Interviewer: Which surface of the target does this nanobody cover?

Designer: The target is a peptidase S24/S26A/S26B/S26C domain-containing protein from Alphaproteobacteria. The nanobody covers a patch of strands with many nonpolar side chains, along with neighboring loops and a short helix. All structures and effects here are computational predictions evaluated at the interface, with nothing measured.

Interviewer: The target sequence is: MKLDPIRRRLLELVAHRDPPTDLKKASLACGKNHAYLHQFVHRGTPRRLPEDVRWALAAHLGVDESVLRDGTPPPPQPSGARQVEAVTTRRPRVYSRILDPDHEPGVVAVPEVRVTAAAGGGAVAEYEALGDSWYFPVDWLRHELRARAADLKIISIDGDSMEPVLAAGDKVLIDTSRTAPSPPGIFVLHDGLGLVAKQVEYVPNTDPPTLLIKSANPRYQDYERTVDEVTIAGRVIWFARRL

The starting nanobody is: QVQLVESGGALVQPGGSLRLSCAASGFTVSMHNMRWYRQAPGKEREWVAAIRALFGTPTYEDSVKGRFTISRDDARNTVYLQMNSLKPEDTAVYYCAAVKFPVSDSLDPSEGYLHWGQGTQVTVSS

Predicted structure:
């Protein structure tokens, strides 16, 4: 079968990588079985690479993730993430419906977790929240945040390493079902020394896979950890601040 | 060296209860996503339950929700699976697994980033 441009490009990148790799090693680097990329290339399954696979594969190959997308260059975008969260071309009907006092709770509790400074070890202790629960409309979490309440925790930010993005006293909503740092984002993680909130992304072209852990505050140095040196608790997806 | 040792598998009557243990050495269970899988004779290995690193959020496969409870004892470095209201369909070898790398959140047992235990047999029959 004729190879499309994406599959041909993948084979070329694999063939020319230094240090050497192959489809088996690259598949494992993506968190897939050893035959995954062979099946992609030769059987067409899957038809397209999932986003998380593309990011991990790009890191393994030392290239930008866009090289592994379709053959059409993406149009330039001003400062990226202008995801048009016109997302709500259909506003969720949540507000008009959820405030019907005769009918139920459309709300769910999300627990706040008190973080104990882990002074003596790798063990994460005493994260159980006995603080207040925060209540959210169920449909809002599902449609706006694309999240299930059972996966969510709230943590208070302590310290200034993420200023001006996050400040001390901010409450962050973390999705514990999203622990892969692809795409890049803000995560709560244990970095080997303690629990922190940082920007996390893969460092391209590393073996073993390595994360760049970044502070928004330029007074703090970025640092690297291999993936086996950290534990990611979840992705920060929303925050609230008292003014 | 990483090691996972399951125990507690037994023969039990339908409706009975059983608690499985997964004792870990060479790593700290609270720092890893920990999972239970099971494999019935002639079937593929399937995910049963998971407990996430750090905050310990539990998740369950639909057929075991309300009957099974996963938990973690950090002082003993051990993960448990409490199984209640057991059915003949629960008969399987039960495996403990630990996620090595946070490359993917997939529960697929064929992912190459799992450490496995040797398994413990659970049999539910009258």
């Amino acid at each position: 079968m004729k190879l499309d441009p994406i599959r041909r490009r993948l084979l070329e990148l694999v063939a020319h990588r230094d240090p050497p790799t192959d489809l088996k090693k690259a598949s494992l680097a993506c968190g897939k079985n050893h035959a995954y990329l062979h099946q992609f290339v030769h059987r067409g399954t899957p038809r397209r690479l999932p986003e998380d696979v593309r990011w991990a594969l790009a890191a393994h190959l030392g290239v930008d993730e866009s090289v592994l997308r379709d053959g059409t260059p993406p149009p330039p975008q001003p400062s990226g993430a202008r995801q048009v969260e016109a997302v709500t071309t259909r506003r969720p009907r949540v507000y008009s419906r959820i405030l019907d006092p005769d009918h139920e709770p459309g709300v769910v509790a999300v627990p706040e977790v008190r973080v104990t400074a882990a002074a003596g070890g790798g063990a994460v202790a005493e994260y159980e929240a006995l603080g207040d629960s925060w209540y959210f409309p169920v449909d809002w979490l599902r449609h706006e945040l694309r999240a299930r309440a059972a996966d969510l925790k709230i943590i208070s930010i302590d310290g200034d390493s993420m200023e001006p993005v996050l400040a001390a006293g901010d409450k962050v909503l973390i999705d514990t079902s999203r622990t892969a740092p692809s795409p890049p984002g803000i995560f709560v993680l244990h970095d080997g020394l303690g629990l922190v909130a940082k920007q996390v992304e893969y460092v391209p072209n590393t073996d073993p896979p390595t994360l760049l852990i970044k502070s928004a505050n330029p007074r703090y140095q970025d640092y690297e950890r291999t993936v086996d040196e950290v534990t990611i608790a979840g992705r920060v997806i929303w925050f609230a601040r008292r003014l | 060296q990483v090691q996972l040792v399951e125990s507690g598998g037994a023969l039990v009557q339908p409706g009975g209860s059983l608690r499985l243990s997964c004792a870990a050495s060479g790593f700290t269970v609270s720092m890893h996503n920990m999972r239970w899988y099971r494999q019935a004779p002639g079937k593929e290995r399937e995910w049963v339950a998971a407990i996430r690193a750090l905050f310990g959020t539990p998740t369950y496969e639909d057929s075991v929700k309300g009957r099974f409870t996963i938990s973690r004892d950090d002082a003993r470095n051990t993960v448990y699976l409490q199984m209640n209201s057991l059915k003949p369909e629960d008969t399987a070898v039960y495996y403990c697994a630990a996620v090595k790398f946070p490359v993917s959140d997939s529960l697929d047992p064929s992912e190459g980033y799992l450490h496995w235990g040797q398994g413990t047999q659970v049999t539910v029959s009258s």

Numbering is sequential along each chain, with no antibody scheme, and each mutant is compared with the baseline, the best design so far. What does p.Phe55Gln do?

Designer: Binder Phe55, in CDR2, rests against target Val113, Tyr127, Lys153, Ile155, Leu195 and Ala233. With glutamine, predicted affinity decreases sharply. No reliable binding arrangement emerges, probably because a polar amide is a poor substitute for a ring in such nonpolar surroundings.

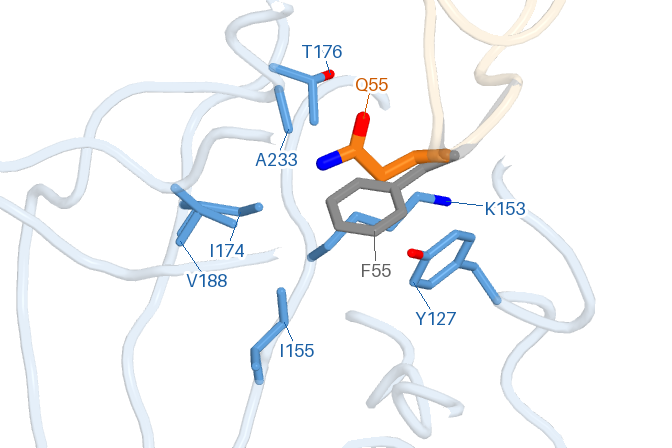
The p.Phe55Gln mutant is laid onto the baseline pose, with the old side chain gray, the new one orange, and target residues including Tyr127, Ile155 and Ala233 blue. Here and below, any dashes link polar atoms that lie close in one sampled model; the text follows the consensus of the predictions, so the two can differ.

Interviewer: What about p.Thr57Lys + p.Asp105Ser?

Designer: Thr57 in CDR2 grazes target Ala150, Lys153 and Thr176. Asp105 in CDR3 hydrogen-bonds to target Thr179 and to the backbone there and at Ala180. The pair brings a large decrease in predicted affinity, leaving the binder's placement uncertain. Serine may be too short for those bonds, or the lysine may repel target Lys153, but the effects cannot be separated.

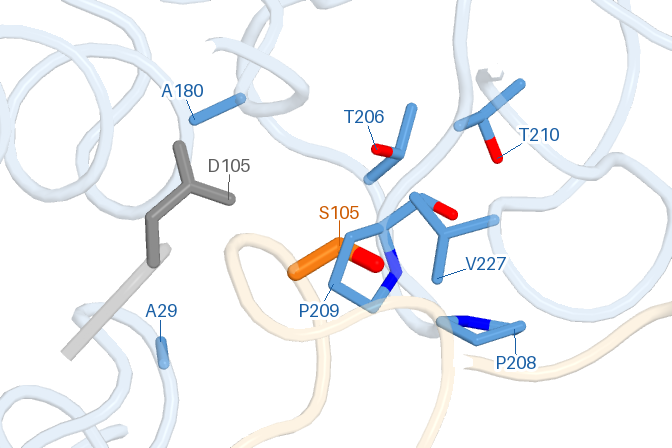
The p.Asp105Ser mutation is laid onto the baseline pose, with target Ala180, Pro208 and Val227.

Interviewer: And p.Met31Ile + p.His32Arg, in CDR1?

Designer: Met31 lies against target His190, and its backbone hydrogen-bonds to target Thr231. His32 has no stable partner. Predicted affinity decreases, and the new contacts cannot be assigned reliably. Branched isoleucine might fit less well than flexible methionine, though the arginine could also be responsible.

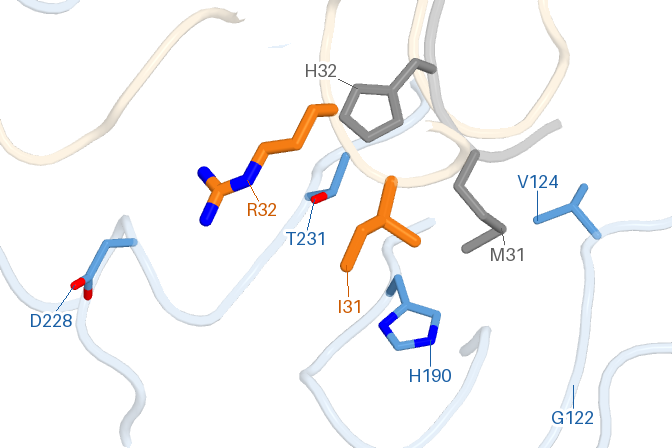
The p.Met31Ile + p.His32Arg mutations appear with target Val124, His190, Asp228 and Thr231.

Interviewer: How does p.Phe55Met fare?

Designer: It replaces the ring that meets target Tyr127, Ile155, Leu195 and their neighbors. Predicted affinity decreases steeply, with no dependable pose. Since methionine is nonpolar and suffers as glutamine does, the site probably needs the ring's breadth and rigidity as well as its hydrophobicity.

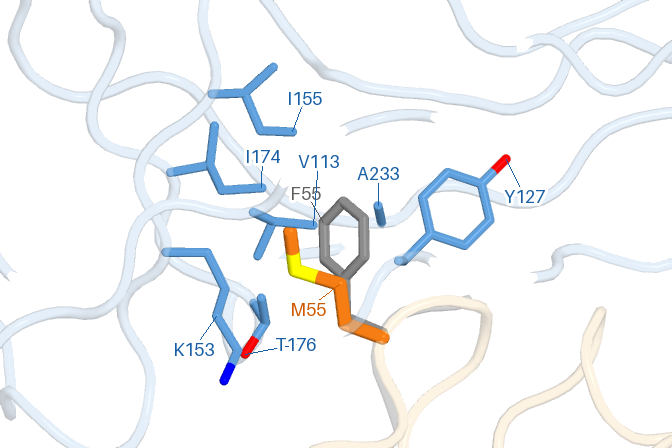
The p.Phe55Met mutant is laid onto the baseline pose among target Val113, Tyr127, Lys153 and Ile155.

Interviewer: What happens with p.Glu111Ser?

Designer: Glu111, in CDR3, makes no consistent contact with the target. Predicted affinity is essentially unchanged, so the baseline stays. Serine finds no partner either, although the pose shifts and binder Asp105 loses its bond to the backbone of target Ala180. The charge at position 111 seems to matter little.

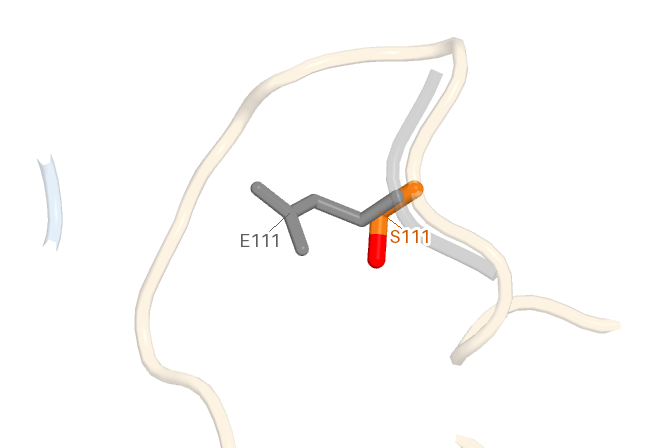
The p.Glu111Ser site is shown with the old binder laid onto the new pose and no target residue near enough to draw.

Interviewer: And p.Pro102Val?

Designer: Pro102, also in CDR3, sits against target Val227. Here predicted affinity decreases greatly, and the binder cannot be placed with confidence. Valine is nonpolar too, so what is missing may be proline's restraint on the shape of the loop.

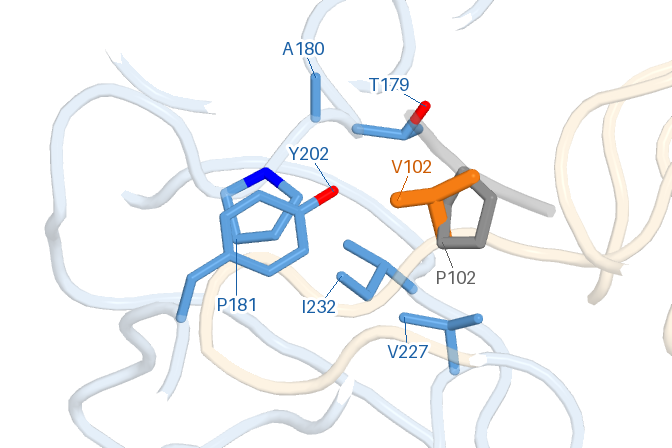
The p.Pro102Val mutant is laid onto the baseline pose near target Pro181, Val227 and Ile232.

Interviewer: What comes of p.Ala53Asn + p.Leu54Ser?

Designer: In CDR2, Ala53 brushes target Thr231, while Leu54 nestles against target His190, Thr231 and Ala233. The result is a large decrease in predicted affinity, without a trustworthy pose. Serine likely gives up leucine's nonpolar packing, and asparagine may crowd the interface.

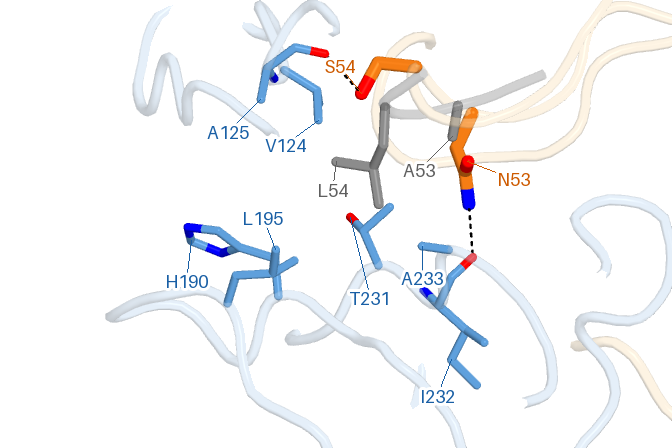
The p.Ala53Asn + p.Leu54Ser mutations appear with target His190, Thr231 and Ala233.

Interviewer: What about p.Leu54Phe?

Designer: This exchanges the same leucine, beside target His190, Thr231 and Ala233. Predicted affinity holds about level, and the baseline keeps leucine. The ring retains those partners and adds target Ala125 and Leu195, while binder Phe55 trades target Ala233 for Thr176. There seems to be room for a larger nonpolar group, but no net benefit.

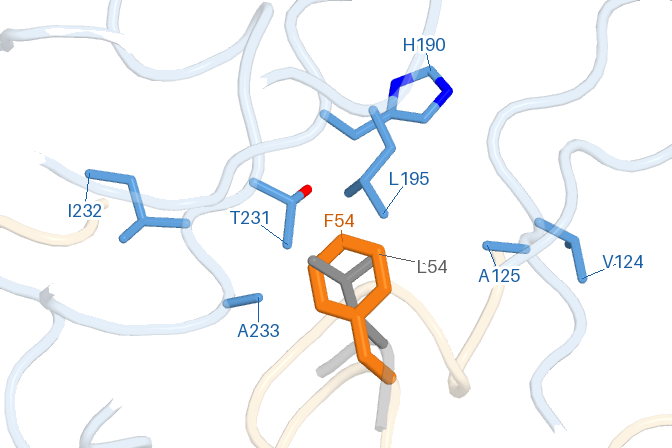
The p.Leu54Phe mutation is shown with target Ala125, His190, Leu195 and Ala233.

Interviewer: And p.Leu54Pro + p.Val103Ser?

Designer: Leu54 has those same target partners, and Val103 in CDR3 lightly contacts target Ala180 and Tyr202. Predicted affinity decreases sharply, and no clear pose remains. Proline could distort CDR2 and shorten its reach, though the serine may contribute.

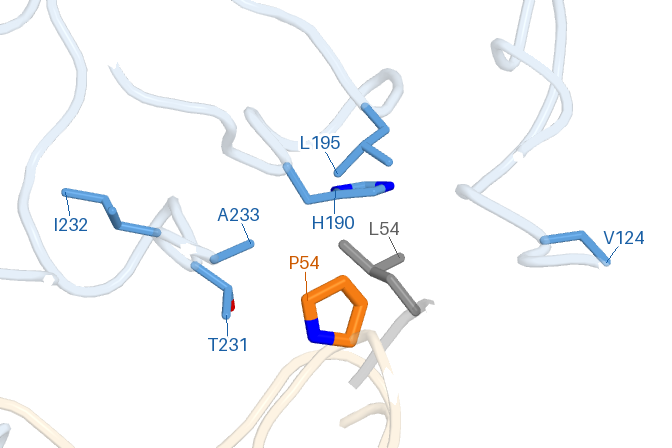
The p.Leu54Pro mutation appears with target His190, Leu195 and Thr231.

Interviewer: What does p.Ala53His do?

Designer: Ala53 has only a glancing contact with target Thr231. Predicted affinity nevertheless decreases greatly, and the complex is left unresolved. A plausible reading, consistent with the asparagine mutant, is that only a small side chain fits here.

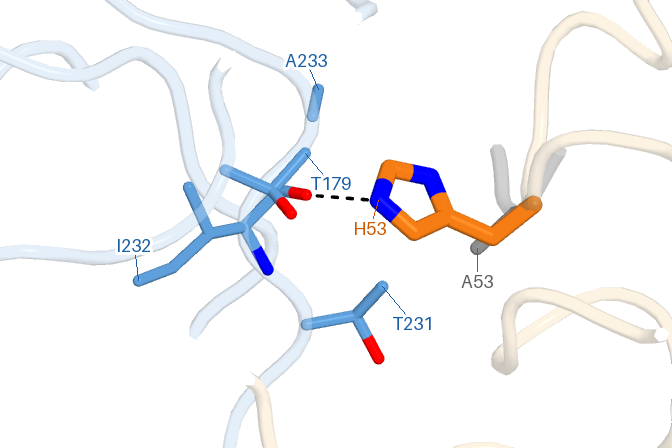
The p.Ala53His mutation is shown with target Thr179, Thr231, Ile232 and Ala233.

Interviewer: How about p.Ser104Asp?

Designer: Ser104, in CDR3, just reaches target Ala180. Predicted affinity increases greatly, and this mutant becomes the baseline. The aspartate has no stable contact, but the pose shifts. Binder Arg35 now hydrogen-bonds to the backbone of target Ala15 and Arg17 and leans on target Pro20, while binder Asp105 loses its hydrogen bonds to target Thr179 and Ala180. The benefit may be indirect, as these contacts do not clearly explain it.

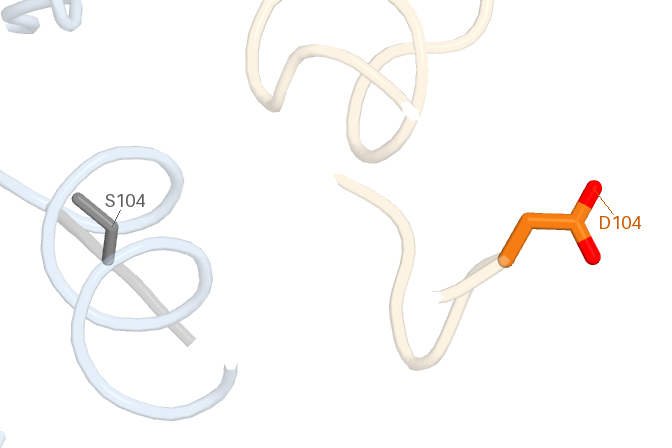
The p.Ser104Asp site is shown with the old binder laid onto the new pose and no target residue within drawing range.

Interviewer: From that baseline, what does p.Phe101Gly + p.Val103Ile do?

Designer: In CDR3, Phe101 now contacts target Glu12, His16 and Val227, and Val103 has no regular partner. Predicted affinity decreases, so neither mutation is kept. In a different pose, Gly101 only skims target Asp228, while Ile103 meets target Thr179, Val227 and Ile232. That packing may not make up for a missing ring and a looser loop.

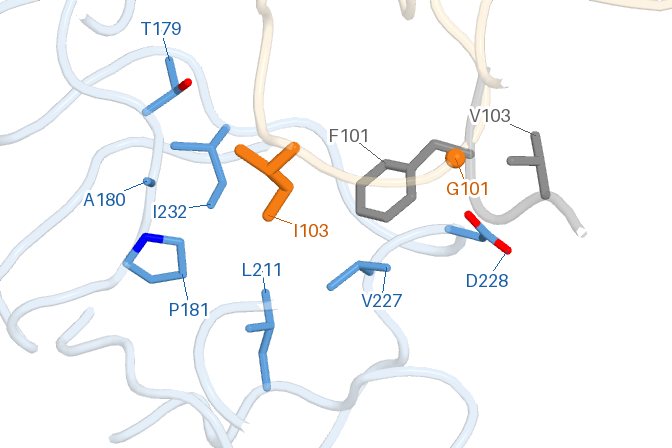
The p.Phe101Gly + p.Val103Ile mutations appear with target Thr179, Val227, Asp228 and Ile232, the old binder laid onto the new pose.

Interviewer: And p.His32Lys + p.Pro58Thr?

Designer: Neither His32 in CDR1 nor Pro58 in CDR2 consistently touches the target. Predicted affinity increases, and both mutations join the baseline. The new residues also lack stable contacts, but the pose shifts. Binder Pro102 settles against target Val227 and Ile232, binder Arg35 loses its recent contacts, and binder Arg52 approaches the similarly charged target Arg148. Altered loop geometry might explain the gain, but neither mutation can be credited alone.

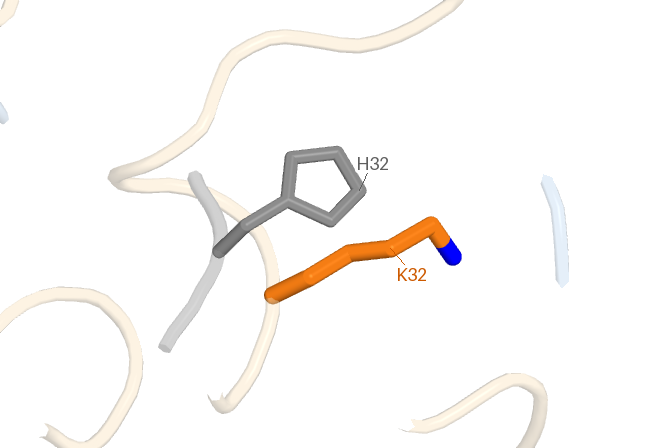
The p.His32Lys site is shown, with no target residue close enough to draw.

Interviewer: What about p.Leu54Val + p.Asp105Leu?

Designer: Leu54 now contacts target Tyr127, His190, Thr231 and Ala233. Asp105 lies against target Ser177, their backbones hydrogen-bonded. Predicted affinity decreases steeply, and the baseline stands. Val54 keeps only target Ala233, while Leu105 meets target Leu3, Arg8 and Leu11 in a shifted pose. Binder Arg52 and Val103 lose hydrogen bonds to target Thr176 and Thr179, respectively. New contacts, including a salt bridge from binder Glu44 to target Lys24, apparently cannot offset the losses.

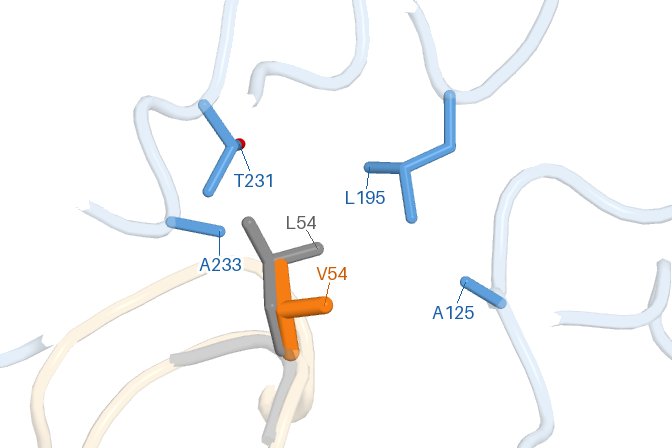
The p.Leu54Val mutation appears with target Ala125, Leu195, Thr231 and Ala233, the old binder laid onto the new pose.

Interviewer: Which design is best overall?

Designer: The one carrying p.His32Lys + p.Pro58Thr + p.Ser104Asp, with a large increase in predicted affinity over the start and a confidently modelled interface. Its sequence is: QVQLVESGGALVQPGGSLRLSCAASGFTVSMKNMRWYRQAPGKEREWVAAIRALFGTTTYEDSVKGRFTISRDDARNTVYLQMNSLKPEDTAVYYCAAVKFPVDDSLDPSEGYLHWGQGTQVTVSS

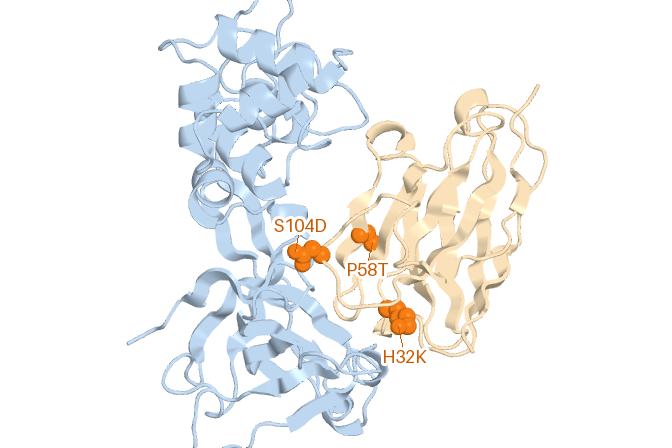
The whole final complex shows the target in pale blue and the binder in pale orange, with side chains that differ from the start as orange spheres.

Interviewer: What does this target want from a binder?

Designer: The predictions favor a nonpolar CDR2 against the target's strands, with a small alanine at 53, a bulky leucine or phenylalanine at 54, and an aromatic ring at 55. In the final model, binder Arg52 adds a salt bridge to target Asp151 and hydrogen bonds to target Thr176, while binder Met31 meets target His190 and Thr231.

In CDR3, they favor Phe101 and Pro102 against target Val227, followed by a stretch that hydrogen-bonds to the target loop from Ser177 to Ala180. Binder Asp104, despite having no partner at first, bonds to the backbone of target Thr179 and Ala180 in the final model, and binder Val103 and Asp105 use their own backbones. Lys32 and Thr58 are favored as a pair, probably indirectly.

The predictions argue against losing the ring at binder position 55, enlarging 53 or giving up proline at 102. Shrinking 54, removing the ring at 101 and replacing Met31 or Asp105 also look unfavorable, though that evidence comes only from paired mutations.